Student: The target is a histidine kinase from Mycobacteriaceae.

Target sequence: MDLNARLADALIAVLPVEVEPDGALTVRYEGTFASLRTVTIAEDIEMVSVTQVLAWDLPLNAGLRKRVAAQAQSTMLGTVTLVESGKKGDVMLRYNFPGDGLADRAMQTLVLMVLAGGADARRAVVD

Starting minibinder: NKKIEEYEEIIEEMVGPDDEFFRNQIKSLIRVLKMLPEELYEIMYEIIDSVINFYRKLKKKREKQ

Modelled complex:
Amino acid sequence: MDLNARLADALIAVLPVEVEPDGALTVRYEGTFASLRTVTIAEDIEMVSVTQVLAWDLPLNAGLRKRVAAQAQSTMLGTVTLVESGKKGDVMLRYNFPGDGLADRAMQTLVLMVLAGGADARRAVVD
Amino acid sequence: NKKIEEYEEIIEEMVGPDDEFFRNQIKSLIRVLKMLPEELYEIMYEIIDSVINFYRKLKKKREKQ
Repeated sequence: MDLNARLADALIAVLPVEVEPDGALTVRYEGTFASLRTVTIAEDIEMVSVTQVLAWDLPLNAGLRKRVAAQAQSTMLGTVTLVESGKKGDVMLRYNFPGDGLADRAMQTLVLMVLAGGADARRAVVD
Repeated sequence: NKKIEEYEEIIEEMVGPDDEFFRNQIKSLIRVLKMLPEELYEIMYEIIDSVINFYRKLKKKREKQ
């Protein structure tokens, strides 16, 4: 079973999973949503890439920048960034991990820890 | 404690320019491990060991190419 199918099976046990037309997996968690993709980084070597949208369409100001910087510093699993577009910004979390060597329960646990950390960061950013 | 010391020794050996991603990822997982209750240590060891093994496989494959 390929990595993407294993990932879907591991997550569907604990969260509703939507499979997109391109094969990406979309999950929702505590106000955030995440896209999970498999990425080939070398011959027959794949990673999982998690992109979690923590908040979107926020007015850009010094307070937001300060809160995002604080979350970027404190979040242990993943990189929190502010993506600017005009006068608005989206707050994103990205985390890549090697899925091929993980058992399904370990992969599930790791993904849930990442999503929970992102939800914590969302709460800190949007208050 | 002894597993954490072993992990920290491994990441100190990861000093190449291409090692930074995996070094930082393992460091972050160790920080998470240190904050978790002992009931979760075994799953965290499995995760960290898998990341280390993946890194070693990737490094070995790149050296042959």

All structures and effects on binding here are computed predictions, with nothing measured in the lab.

What does F22W do, given that binder F22 has no steady contact with the target?

Tutor: It gives a poorer predicted binder, so the starting design stays the parent. W22 reaches target M47 and P98, but binder F21 loses target N96, and binder F54 loses target E46. The larger ring may displace its neighbours.

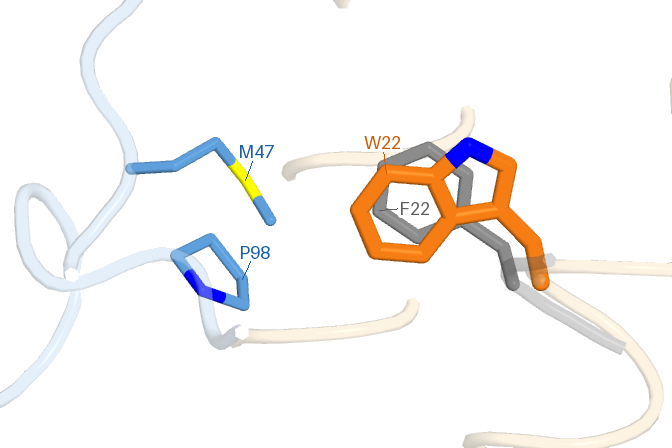
F22W beside target M47 and P98, with the old side chain gray, the new one orange and target residues blue. Only one of the repeated predictions is pictured each time, with dashes for its possible hydrogen bonds; the text follows the consensus of the predictions, so the two can differ.

Student: Binder F54 nestles among target I41, I45, E46, M47 and P98. What about F54L?

Tutor: That variant is a far poorer predicted binder, with no reliable placement on the target. Leucine is still hydrophobic, but probably cannot span this patch as the broad ring does.

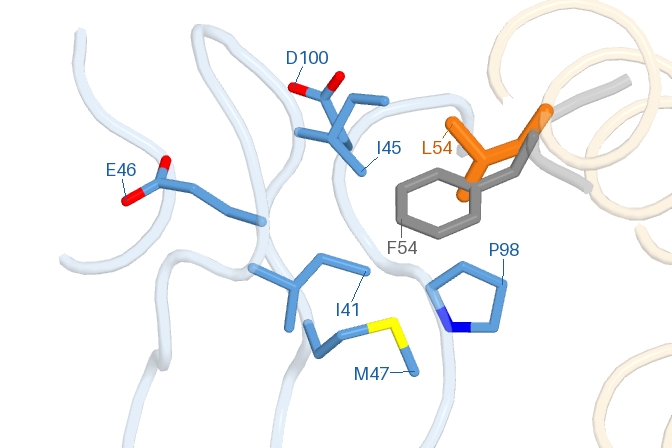
F54L among target I41, I45, E46, M47, P98 and D100.

Student: Binder L29 touches target L77, and binder L58 meets target I41 and I45. How does L29A/L58P fare?

Tutor: It is a much poorer predicted binder, and its docking is uncertain. Alanine may leave a hollow and proline may disrupt the binder's third helix, but their effects cannot be separated.

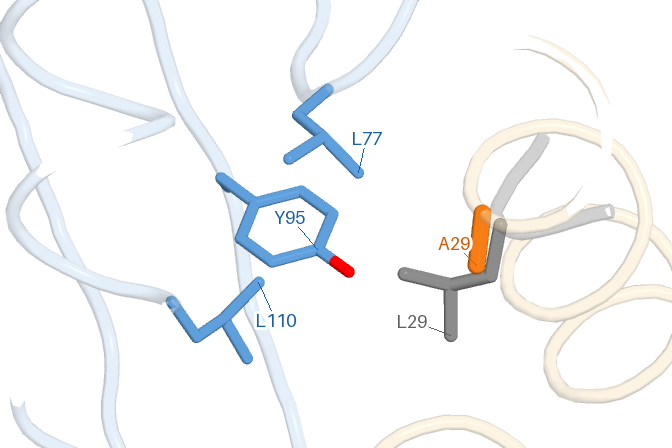
L29A near target L77, Y95 and L110.

Student: And V32L, where the valine rests against target M76 and L77?

Tutor: The result is a poorer predicted binder. L32 keeps both partners and adds target M113, so the contacts alone don't explain the decline.

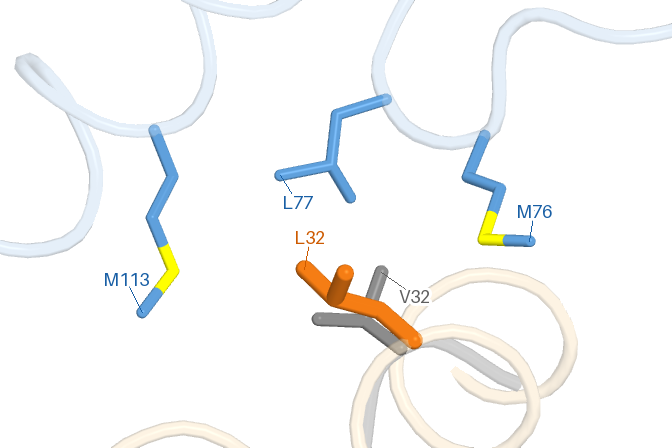
V32L with target M76, L77 and M113.

Student: What does L58F do to the leucine lying against target I41 and I45?

Tutor: It makes a poorer predicted binder. F58 retains only I45, while binder F54 trades target E46 for D100. Perhaps a second ring fits awkwardly one helical turn from the first.

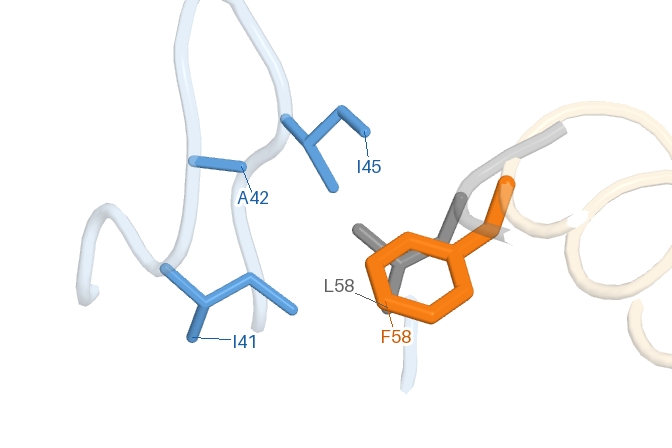
L58F beside target I41, A42 and I45.

Student: Binder I43 contacts target R105, A106 and T109, and binder F54 covers the patch around target M47. What happens with I43H/F54I?

Tutor: A far poorer predicted binder results, without a dependable bound structure. Losing the ring is a plausible cause, given F54L, though the more polar histidine may contribute.

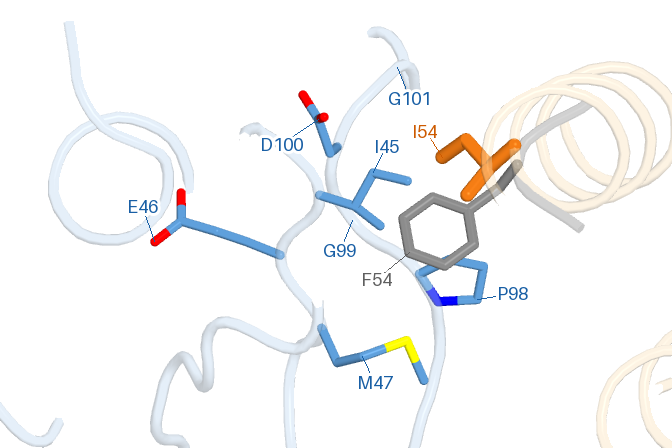
F54I with nearby target residues including I45, M47 and P98.

Student: How about M44Y/E46V? Binder M44 touches target M113, and binder E46 touches target A106.

Tutor: This pair is a much poorer predicted binder and cannot be positioned with confidence. Tyrosine might crowd a space suited to flexible methionine, or valine might weaken the helix; neither is tested alone.

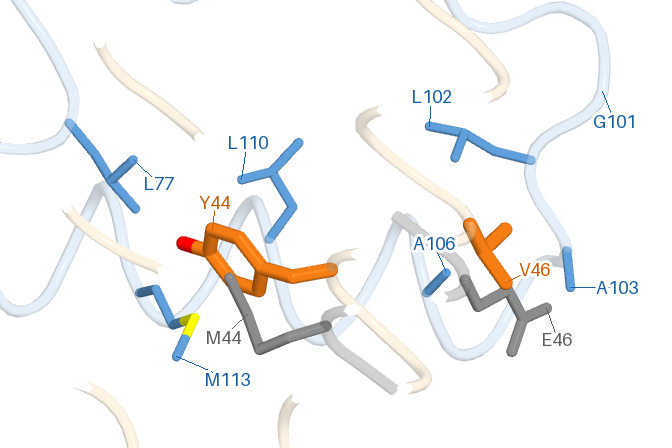
M44Y/E46V with target residues including A103, A106 and M113.

Student: Binder S50 hydrogen-bonds to the backbone of target G101 and touches L102, while binder R62 has no steady partner. What comes of S50F/R62K?

Tutor: It is a poorer predicted binder than the parent. F50 spreads along the target loop from P98 to L102, and K62 stays unengaged. Binder I47 loses target L102, and binder F54 loses target E46, suggesting that the bulky ring disturbs nearby packing, although it isn't tested alone.

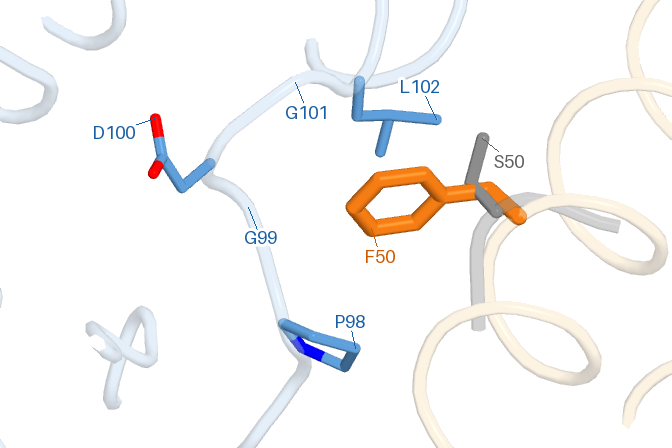
S50F along the target loop from P98 to L102.

Student: Binder S28 hydrogen-bonds to the backbone of target M76, and binder E46 leans on target A106. What about S28N/E46Q?

Tutor: Together they yield a poorer predicted binder. N28 keeps the bond and adds packing against M76, while Q46 only grazes target L102, A103 and A106. Binder S50 shifts its hydrogen bond from target G101 to D100. Looser contact on that side may matter, but either substitution could be responsible.

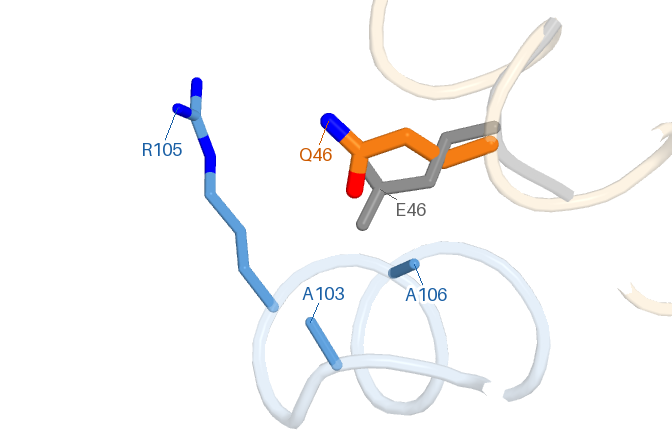
Binder E46Q near target A103, R105 and A106.

Student: Binder R31 lies against target M76. Binder K61 touches target I45 and hydrogen-bonds to the backbone of target E43. How does R31K/K61I compare?

Tutor: It comes out a poorer predicted binder. K31 and I61 merely brush M76 and I45 respectively, and binder F54 loses target E46. An isoleucine side chain cannot make lysine's hydrogen bond, which may be part of the cost.

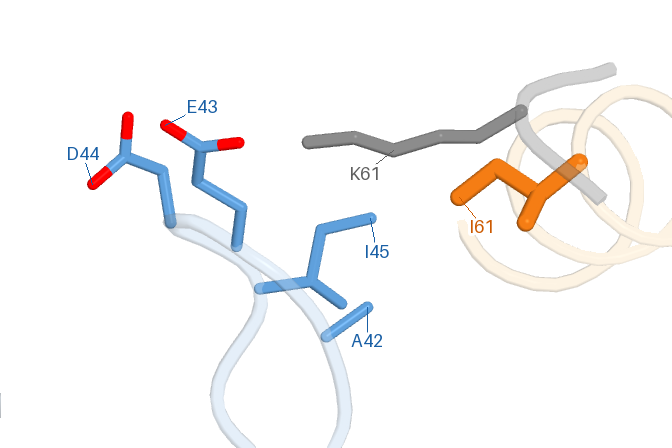
K61I beside target A42, E43, D44 and I45.

Student: And R31M alone, at that same contact with target M76?

Tutor: As a predicted binder it is about level with the parent, and it isn't kept. M31 still meets M76, suggesting that this contact needs no charge. Elsewhere, binder L58 loses target I41, and binder K61 loses target I45.

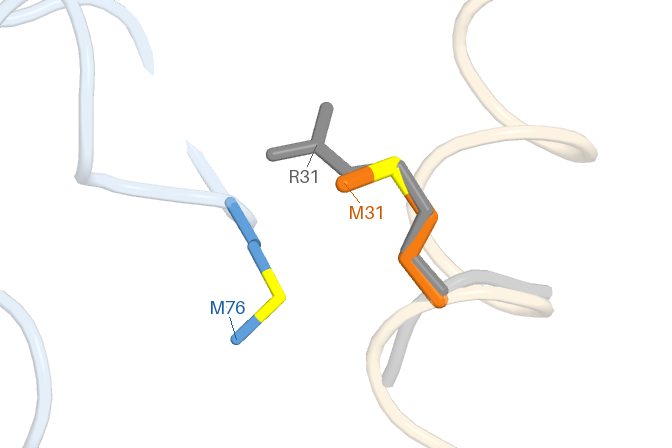
R31M next to target M76.

Student: What of L29K/R62Q, which changes the leucine against target L77 and the unengaged arginine?

Tutor: That is a far poorer predicted binder, with no trustworthy bound arrangement. Burying a charge against L77 is the likelier cause. Both variants replacing binder L29 fare badly, though each carries another substitution.

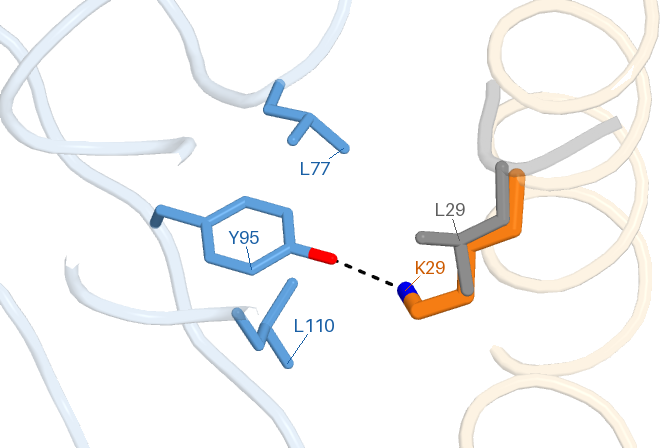
L29K near target L77, Y95 and L110.

Student: What does S50M do, replacing the serine that bonds to target G101 and touches L102?

Tutor: It produces a poorer predicted binder. M50 contacts both without the hydrogen bond, while binder F21 loses target N96 and binder F54 loses target E46. Methionine may be too long to sit comfortably against this loop.

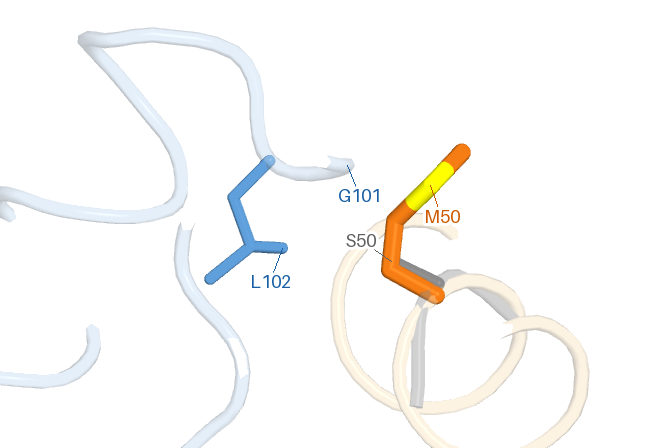
S50M with target G101 and L102.

Student: And S50V, at the same serine beside target G101 and L102?

Tutor: This is a better predicted binder and becomes the parent. V50 touches both residues, and binder E46 gains a hydrogen bond to the backbone of target A103. The serine's bond disappears, binder I47 loses target A106, and binder F54 loses target E46, so those losses need not be decisive. A compact hydrophobic group probably fits where methionine and phenylalanine are too large.

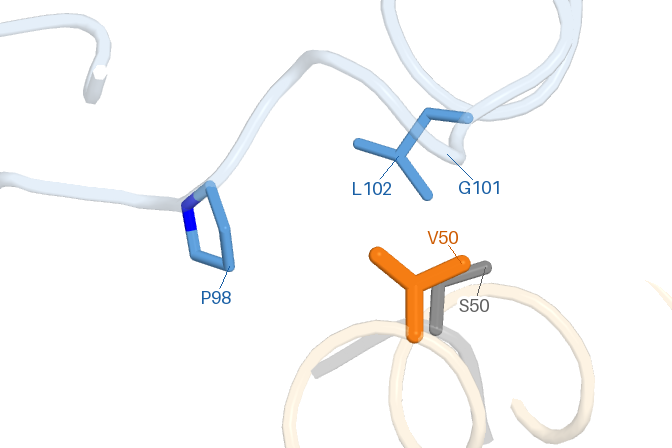
S50V with target P98, G101 and L102.

Student: In this parent, binder E39 has no steady target contact, and binder V51 rests on target P98. What does E39D/V51T do?

Tutor: It makes a far better predicted binder, and both substitutions join S50V in the parent. D39 remains unengaged, and T51 only skims P98. The gains lie elsewhere: binder F22 meets target M47, binder V32 reaches target M113, and binder F54 regains target E46. The helices may settle differently, but neither substitution can be credited alone.

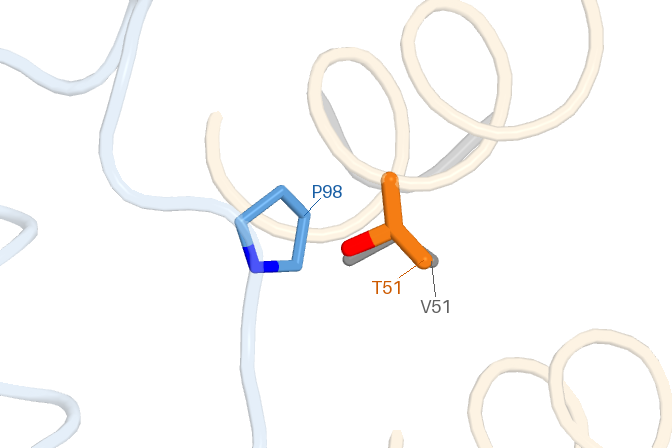
V51T beside target P98.

Student: How about S28G, at the serine bonded to the backbone of target M76?

Tutor: It is an essentially equivalent predicted binder, so the parent stands. G28 lightly touches target M76 and L77 without that bond, which suggests the bond contributes little.

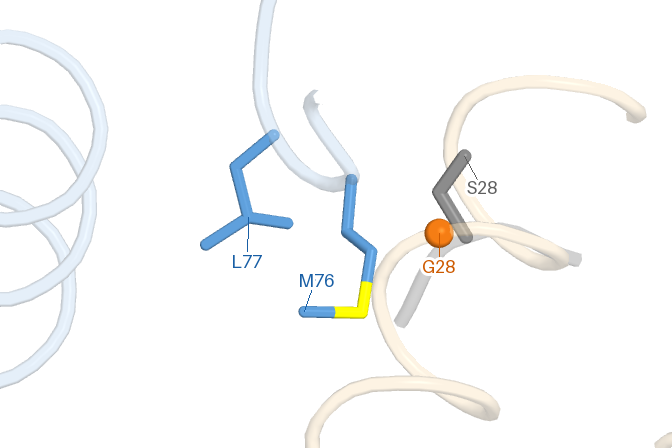
S28G near target M76 and L77.

Student: Binder Q25 lies against target Y95 and hydrogen-bonds to the backbone of target N96. What happens with Q25L?

Tutor: The variant is a poorer predicted binder. L25 keeps the Y95 contact and binder T51 settles onto target P98, but the hydrogen bond is gone. Glutamine probably suits this strand because it can both pack and satisfy a backbone polar group.

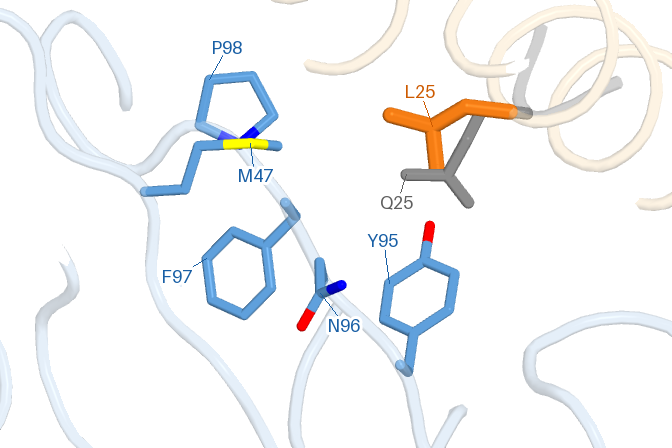
Q25L with target M47, Y95, N96, F97 and P98.

Student: Which design is best overall?

Tutor: The one carrying E39D/S50V/V51T, a far better predicted binder than the start, with a confidently modelled interface.

Its sequence: NKKIEEYEEIIEEMVGPDDEFFRNQIKSLIRVLKMLPEDLYEIMYEIIDVTINFYRKLKKKREKQ

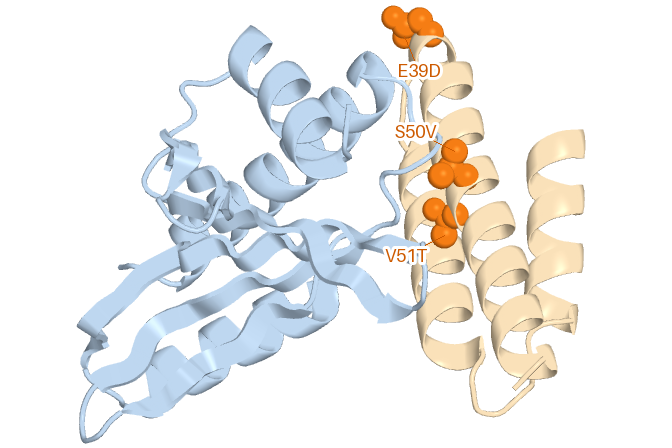
The final complex, with the target pale blue, the binder pale orange and the E39D/S50V/V51T side chains as orange spheres.

Student: So what does this target want from a binder?

Tutor: The predictions favor two helices presenting a closely fitted, mostly hydrophobic face. On the binder's third helix, that means aromatic F54 against target I41, I45, M47 and P98, leucine at 58, and compact valine at 50 against target G101 and L102. Binder I43, M44 and I47 cover the target helix from R105 to M113. On the binder's second helix, aliphatic L29 meets target L77, and V32 meets target M76, L77 and M113.

They also favor hydrogen bonds to the target backbone, most clearly from binder Q25 to N96, and possibly from binder K61 to E43 and binder E46 to A103. Binder D39 and T51 are favored as a pair, while positions 28 and 31 tolerate some change.

They disfavor removing the ring at binder position 54, enlarging 22, 32 or 58, and placing a long side chain at 50. A charge at 29 or a proline within the helix is probably best avoided too. Fit appears to matter more than simply touching additional target residues.